# A nanobody against a STAS domain, residue by residue

The surface this nanobody covers is a patchwork of the target's two termini, a short acidic stretch running into a strand, and parts of two helices with their adjoining loops. The target is a STAS domain-containing protein from Paracoccaceae.

Target sequence: MPHDCKKFEQPDRMSAGPDDALMTFLRGNEAAHVTISLRHQRKADSQVLQILLTAGKAWKQRGFDFDVTDVDPRMQQDCKLLGLNAETTGWSGLK

Starting nanobody: DVQLVESGGGLVQPGGSLRLSCAASESIFRGFRMAWYRQGPGEQRELVAVINGRGSADYADSVKGRFTISRDNAKNMVYLLMSNLRPEDTAVYYCNRINWEPWGQGTQVTVSS

Predicted structure:
């Protein structure tokens, strides 16, 4: 039932190439509900955000939840400047 | 504001039917699993049915074959069609997104002779 959500804590930095931890996690869980925690991110990282937005659309098209939590207030402010908030993304971390 | 509004509850005899409705803000509805829960007197809130963004549904064993969850993605609505109701189905019914903290007020369903 609904308690099968897979959780991932994004490291402060992405690794280069296909062995990156976020990319590995996403590839391994394409048929699962996913929550990504950004608790270790202090600043907006455009690469991470692009991946999360793109993955979010793909997950939802396949019928799986995709949520992003624990977004630092400074990063929330950066997201607002880019037009990203809870209303546009549905991400709990942008409330 | 993010809102959840349940409606359609009432008093019904055993064996009867009711259709519950839930209006949800787009931000919590679009692309997410939505669920119906219920809480009987003195009981913990329990999951009744869940439906994913594409319309695939799953049910608690106690309601399988009697309840049907559905959604209207254009209207941000979730429904629960309850058939062959039993006194044990008496509860306040709540609609929510899976793992979302704020709750609506719920809608009371009472199954009694």
């Amino acid at each position: 039932m609904p308690h099968d959500c897979k959780k991932f804590e994004q490291p402060d930095r992405m690794s280069a190439g296909p062995d990156d931890a976020l990319m590995t996690f996403l590839r391994g869980n394409e048929a699962a509900h996913v929550t990504i925690s950004l608790r270790h991110q202090r600043k907006a990282d455009s690469q991470v955000l692009q991946i999360l937005l793109t993955a979010g659309k793909a997950w939802k098209q396949r019928g799986f939840d995709f949520d992003v939590t624990d977004v630092d207030p400074r990063m929330q402010q950066d997201c607002k400047l880019l037009g990203l908030n809870a209303e546009t993304t549905g991400w709990s971390g942008l409330k | 504001d993010v809102q959840l509004v349940e409606s359609g509850g009432g008093l019904v005899q055993p064996g009867g039917s009711l259709r519950l409705s839930c209006a949800a803000s787009e931000s919590i509805f679009r692309g997410f699993r939505m669920a119906w829960y219920r809480q009987g007197p003195g009981e913990q809130r329990e999951l009744v049915a869940v439906i994913n963004g594409r319309g695939s549904a799953d049910y608690a064993d106690s309601v399988k074959g009697r309840f049907t969850i559905s959604r209207d993605n254009a209207k941000n609505m979730v429904y629960l069609l309850m058939s062959n109701l039993r006194p044990e189905d008496t509860a306040v019914y709540y609609c929510n997104r899976i793992n979302w903290e704020p709750w609506g007020q719920g809608t009371q369903v009472t199954v009694s002779s």

All structures and binding outcomes here are computer predictions, with nothing measured at the bench. Numbering runs sequentially along each chain and follows no antibody scheme. Every replacement is in the nanobody, and each variant is compared with the parent sequence, the best design up to that point.

## CDR1, CDR2 and the target's N-terminus

G to E at position 31, with G to Y at position 53, is predicted to diminish binding sharply. In the parent sequence, G31 in CDR1 grazes the target's K60, F64 and D65, while G53 in CDR2 makes no lasting contact. The variant has no reliable docked pose. These loops may need glycine's small size or backbone freedom.

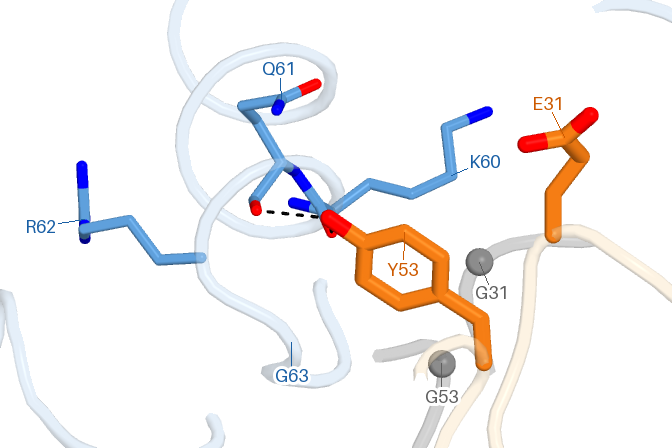
G to E at 31 and G to Y at 53 near target residues K60 to G63, with old side chains gray, new ones orange and the target blue. These views use one predicted model apiece and draw its polar contacts as dashes; the discussion ignores those that don't recur across predictions.

A variant with V to Y at position 50 and I to L at position 98 is predicted to bind far more weakly. V50 in CDR2 rests on the target's M1, and I98 in CDR3 on its P2. No dependable pose remains, perhaps because tyrosine crowds the N-terminus or leucine branches in an awkward place.

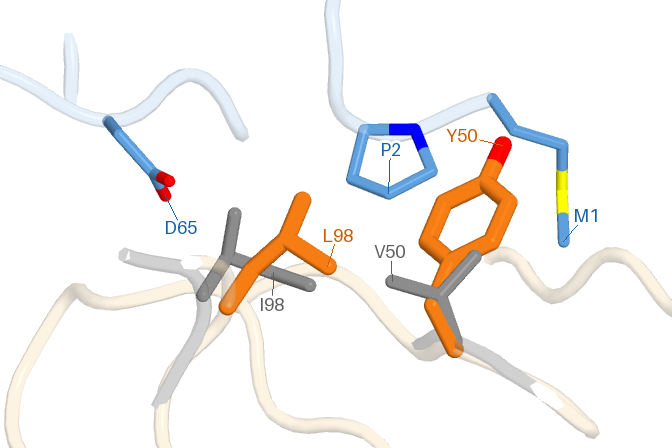
V to Y at 50 and I to L at 98, overlaid on the parent's pose beside target M1, P2 and D65.

Pairing R to K at position 54 with I to T at position 98 is predicted to diminish binding greatly. R54 in CDR2 hydrogen-bonds to the backbone of target Q61 and lies against R62 and G63. Lysine keeps the charge but lacks arginine's flat end, and threonine offers the target's P2 less nonpolar surface. The model cannot place this variant with confidence.

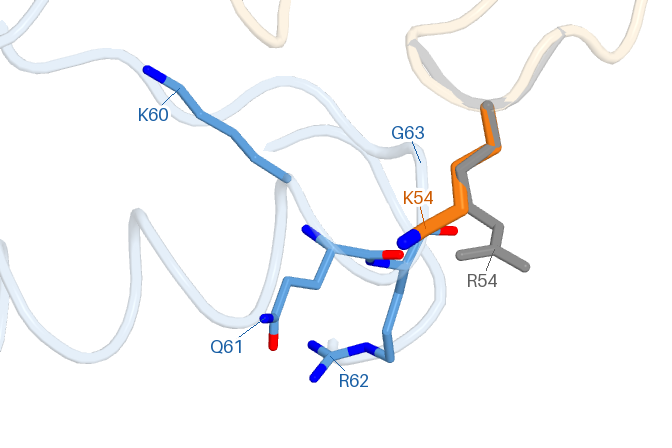
R to K at 54, overlaid on the parent's pose beside target K60 to G63.

With F to Y at position 32 and I to R at position 98, the nanobody is predicted to bind much more weakly. F32 in CDR1 sits against the target's K60, D65 and G90. The replacements add a hydroxyl there and a charge near target P2. Either could explain why no clear pose emerges.

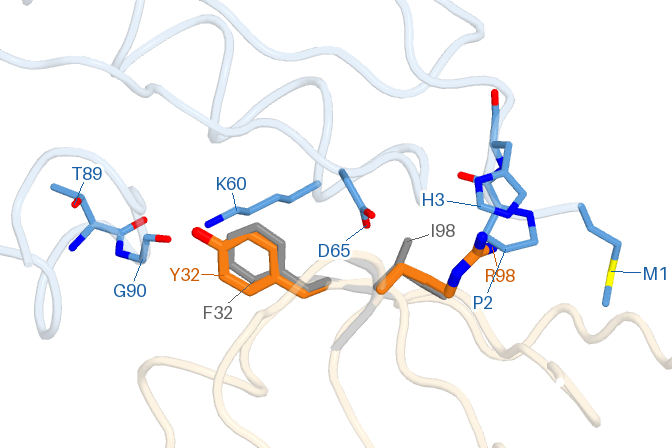
F to Y at 32 and I to R at 98, overlaid on the parent's pose near target P2, K60, D65 and G90.

S to T at position 27, plus G to S at position 31, is predicted to diminish binding. S27 in CDR1 touches the target's helical E87. Both replacements add little bulk, yet the pose becomes uncertain, and the old contacts do not explain why.

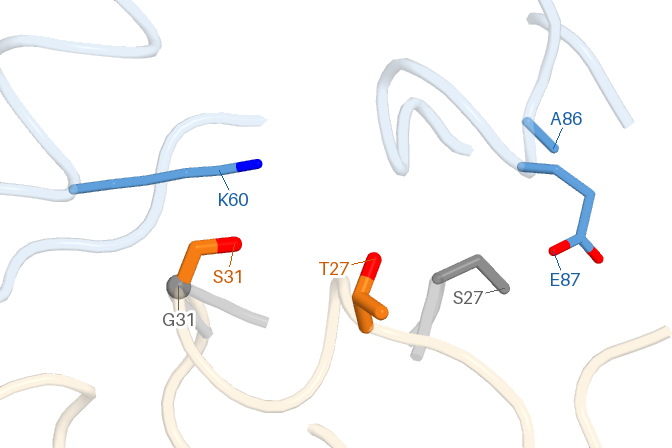
S to T at 27 and G to S at 31, overlaid on the parent's pose near target K60, A86 and E87.

## CDR3, CDR2 and the target's chain ends

The variant carrying Y to K at position 59 and R to K at position 97 is predicted to bind far more weakly. Y59 in CDR2 has no stable target contact. R97 in CDR3, however, forms a salt bridge with the target's D67 and hydrogen-bonds to S92 and the G90 backbone. Lysine probably cannot span these partners as arginine does, and no convincing pose is found.

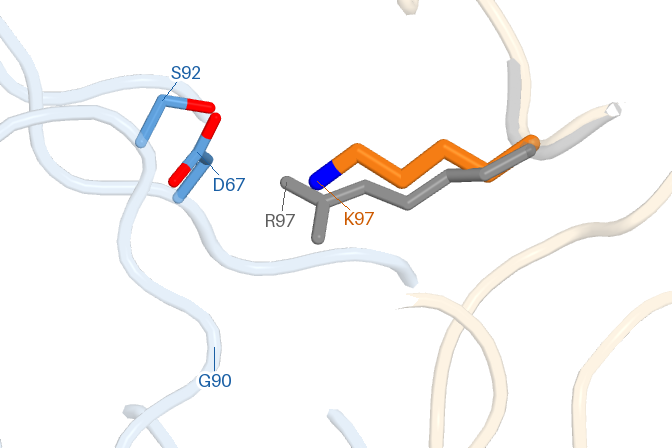
R to K at 97, overlaid on the parent's pose beside target D67, G90 and S92.

Y to P at position 59 and R to H at position 97 are together predicted to diminish binding severely. Histidine is shorter than arginine and mostly neutral, a poor partner for target D67, while proline may distort the nanobody's backbone. The docking is unresolved.

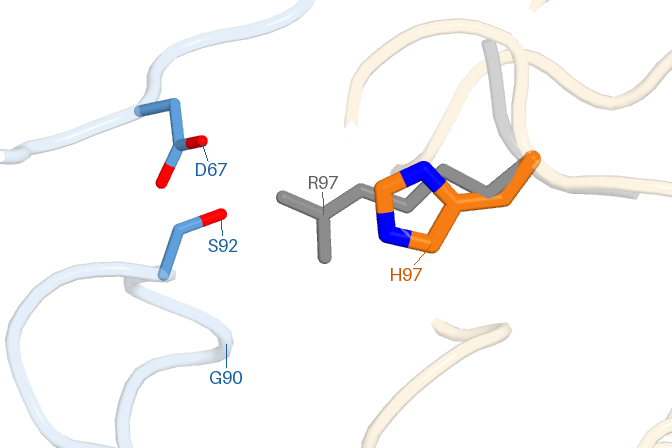
R to H at 97, overlaid on the parent's pose beside target D67, G90 and S92.

Combine I to L at position 98 with W to F at position 100, and the nanobody is predicted to bind much more weakly. W100 in CDR3 lies against the target's last residue, K95. A smaller ring would cover less of that lysine, though the variant gives no trustworthy pose and leucine near target P2 may share the blame.

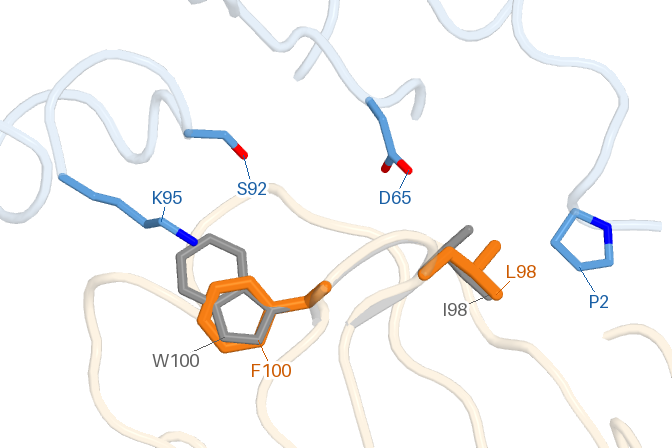
I to L at 98 and W to F at 100, overlaid on the parent's pose near target P2, D65, S92 and K95.

G to N at position 31, alongside D to N at position 58, is predicted to diminish binding. D58 in CDR2 contacts the target's M1, so removing its charge might weaken an attraction to the N-terminus. Losing G31 could matter too, and without a settled pose the cause stays open.

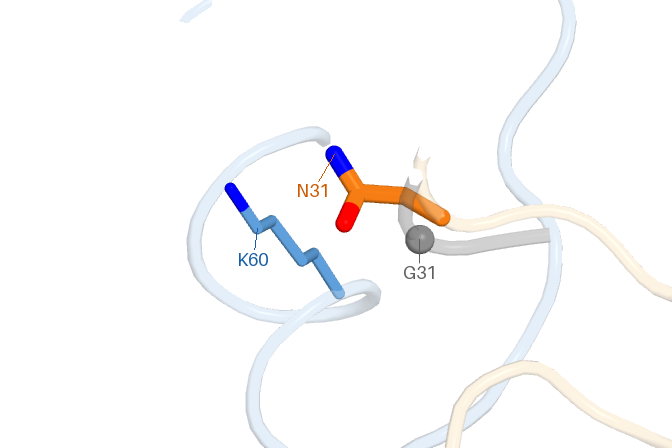
G to N at 31 beside target K60.

## Around the target's D65 and D67

A variant with F to W at position 32 and R to H at position 54 is predicted to bind more tightly. W32 keeps phenylalanine's contacts with target K60, D65 and G90 and extends onto the strand residues F66 and D67. H54 preserves arginine's contacts with Q61, R62 and G63. The broader ring at 32 is the likelier source of the gain, which comes even though the nanobody's D1 now sits near the like-charged target E87. This variant becomes the parent sequence.

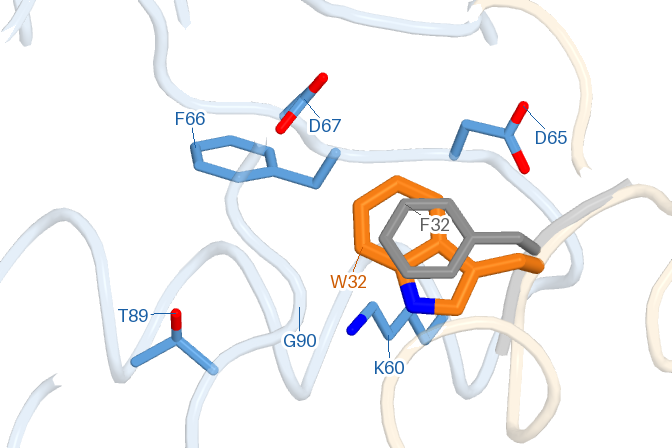
F to W at 32 among target K60, D65, F66, D67 and G90.

R to Q at position 97, with I to Y at position 98, is predicted to diminish binding steeply. Glutamine cannot form the salt bridge to target D67, and tyrosine adds bulk where I98 now only brushes P2 and D65. The model finds no firm placement.

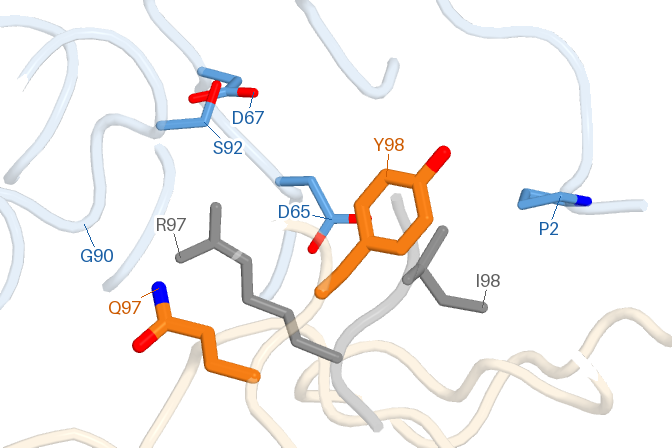
R to Q at 97 and I to Y at 98 near target P2, D65, D67, G90 and S92.

Changing R to Y at position 97, W to F at position 100 and P to A at position 102 gives a variant predicted to bind far more weakly. It gives up the charge facing target D67, shrinks the ring on K95 and removes a rigid CDR3 proline that skims that lysine. No reliable pose is left to separate these effects.

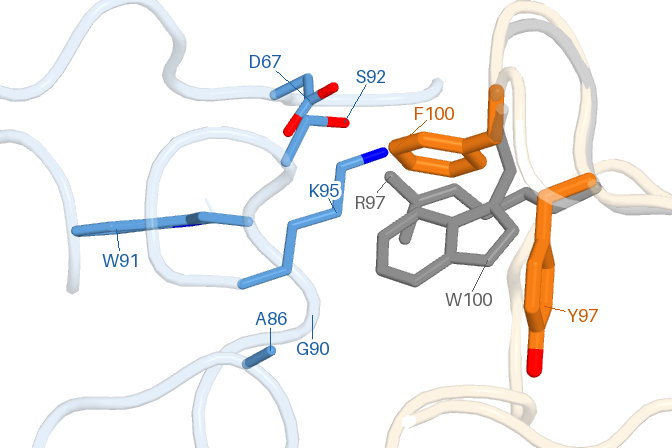
R to Y at 97 and W to F at 100, overlaid on the parent's pose near target D67, G90, S92 and K95.

## The loops facing the target's G63 and E87

N to D at position 52, together with Y to S at position 59, is predicted to boost binding. N52 in CDR2 only grazes target G63 in the parent, whereas D52 rests against H33. S59, like the tyrosine, makes no lasting contact.

The surroundings shift as well. The nanobody's V50 and D58 reach target H3, its G53 makes a backbone hydrogen bond with G63, and its D1 moves clear of E87. Meanwhile, W32 leaves target K60 and H54 loses its bond to Q61. The gain may come from this reseating, and both replacements enter the parent sequence.

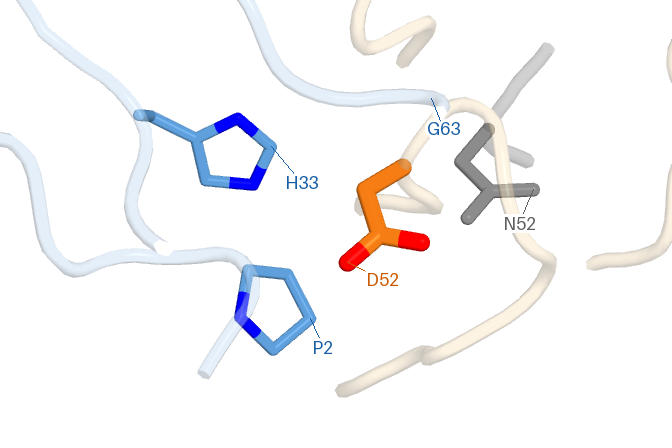
N to D at 52 near target P2, H33 and G63.

S to G at position 27, W to R at position 32 and E to D at position 101 are jointly predicted to diminish binding drastically. S27 only skims target E87, but W32 covers D65, F66, D67 and G90, and the backbone of E101 in CDR3 hydrogen-bonds to K95. Arginine might seem suited to the aspartates, yet the pose is undefined, possibly because the broad ring matters more than charge.

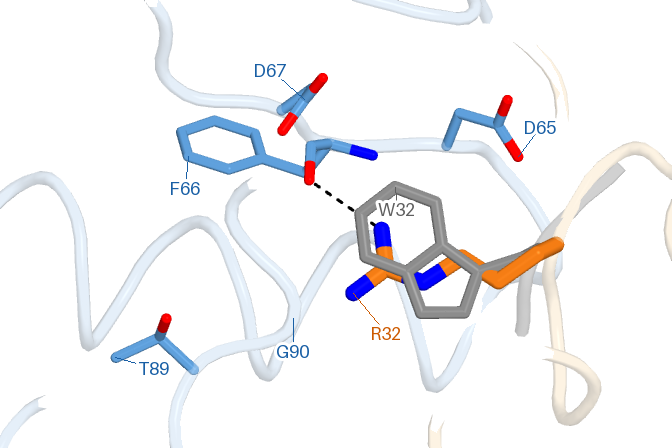
W to R at 32 beside target D65, F66, D67 and G90.

With S to Y at position 27, D to N at position 52 and H to R at position 54, the nanobody is predicted to bind more tightly. Y27 lies against the target's helical A86 and E87, which plausibly gives it more surface than serine had. The other replacements restore starting residues. N52 leaves target H33 to hydrogen-bond with the G63 backbone, and R54 bonds to the Q61 backbone and rests on R62 and G63, where histidine lay on G63 and F64.

Elsewhere, W32 regains target K60, framework L47 meets M1, and R33 in CDR1 gains a salt bridge with D4. R33 also loses its bond to the P2 backbone, and V50 slips off P2 and H3. No single replacement can claim the gain, and all three carry into the parent sequence.

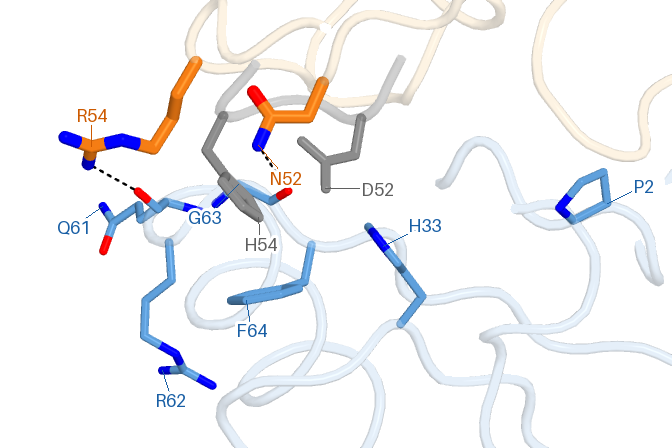
D to N at 52 and H to R at 54 near target H33 and Q61 to F64.

Y to N at position 27, with R to V at position 30, is predicted to diminish binding greatly. Here a pose persists: N27 still touches target E87 but no longer A86, and V30 in CDR1 grazes K60 just as arginine did. The nanobody's V50 picks up P2, while its R33 loses the salt bridge to D4. Losing that bridge and the ring's coverage probably contributes to the drop.

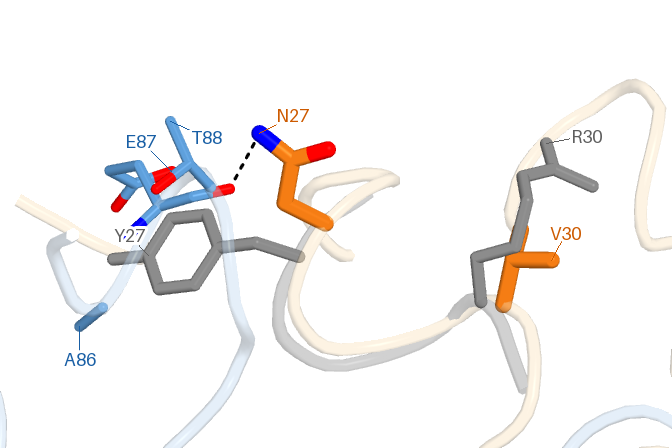
Y to N at 27 and R to V at 30, with target A86, E87 and T88.

## CDR1, CDR3 and the target's C-terminus

A variant with G to D at position 31, I to K at position 98 and W to Y at position 100 is predicted to bind much more weakly. It puts charges at two positions that lightly touch target D65 and shrinks the ring lying on S92 and K95. Any of these could account for the lack of a credible pose.

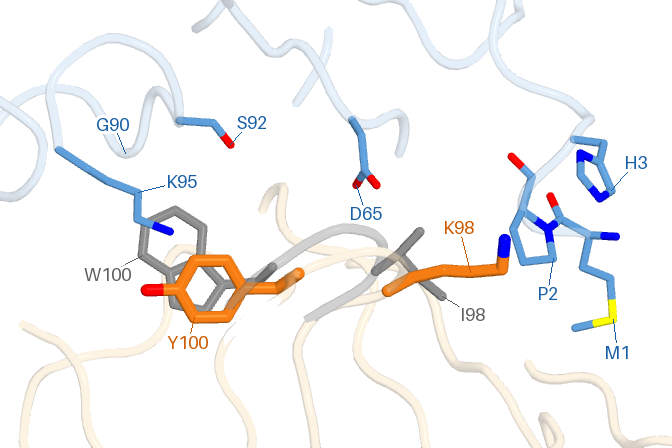
I to K at 98 and W to Y at 100, overlaid on the parent's pose near target P2, D65, S92 and K95.

Y to M at position 27, plus E to L at position 101, is predicted to diminish binding sharply. Methionine removes the ring from target A86 and E87. Leucine could in principle keep the backbone bond to K95, but it removes a negative charge near that lysine. The model settles on no clear pose.

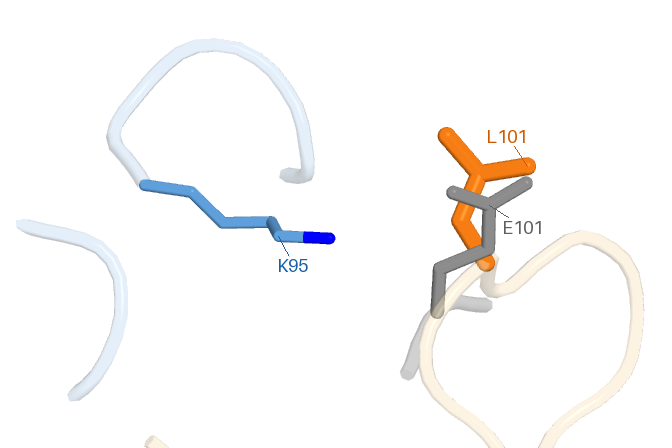
E to L at 101, overlaid on the parent's pose beside target K95.

## What this target wants from a binder

The best design differs from the start by S to Y at position 27, F to W at position 32 and Y to S at position 59. It is predicted to bind far more tightly than the starting nanobody, with moderate confidence in the modelled interface.

Final nanobody: DVQLVESGGGLVQPGGSLRLSCAASEYIFRGWRMAWYRQGPGEQRELVAVINGRGSADSADSVKGRFTISRDNAKNMVYLLMSNLRPEDTAVYYCNRINWEPWGQGTQVTVSS

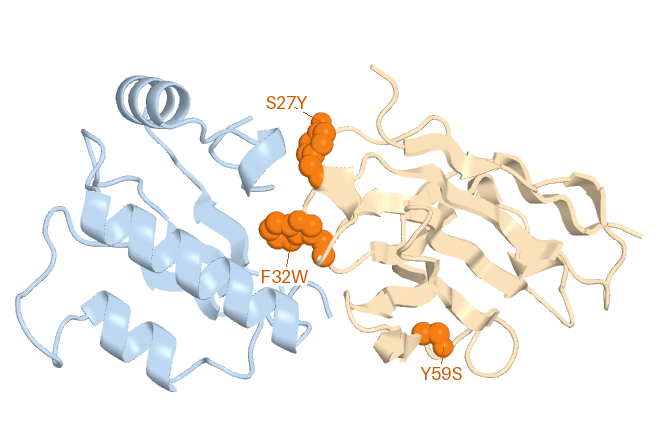
The whole final complex, with the target pale blue, the nanobody pale orange and side chains that differ from the start as orange spheres.

The predictions favor broad aromatic side chains at three nanobody positions: Y27 on the target's A86 and E87, W32 across K60, D65 to D67 and G90, and W100 on S92 and K95. They also favor arginines facing the target's aspartates, with R97 bridging to D67 and R33, which no variant alters, bridging to D4 and D65.

Around the target's Q61 to G63, the modelled interface uses backbone hydrogen bonds from N52 and R54, although aspartate at 52 and histidine at 54 also appear in improved variants. The nanobody's L47, V50 and D58 cover the target's M1, and the backbone of its E101 holds K95.

The predictions argue against replacing G31, R97, I98, W100 or E101, since every variant that does so is expected to bind more weakly, even with look-alikes such as lysine for arginine or leucine for isoleucine. Because replacements always come in groups, these are patterns across variants, and no one position's effect is established alone.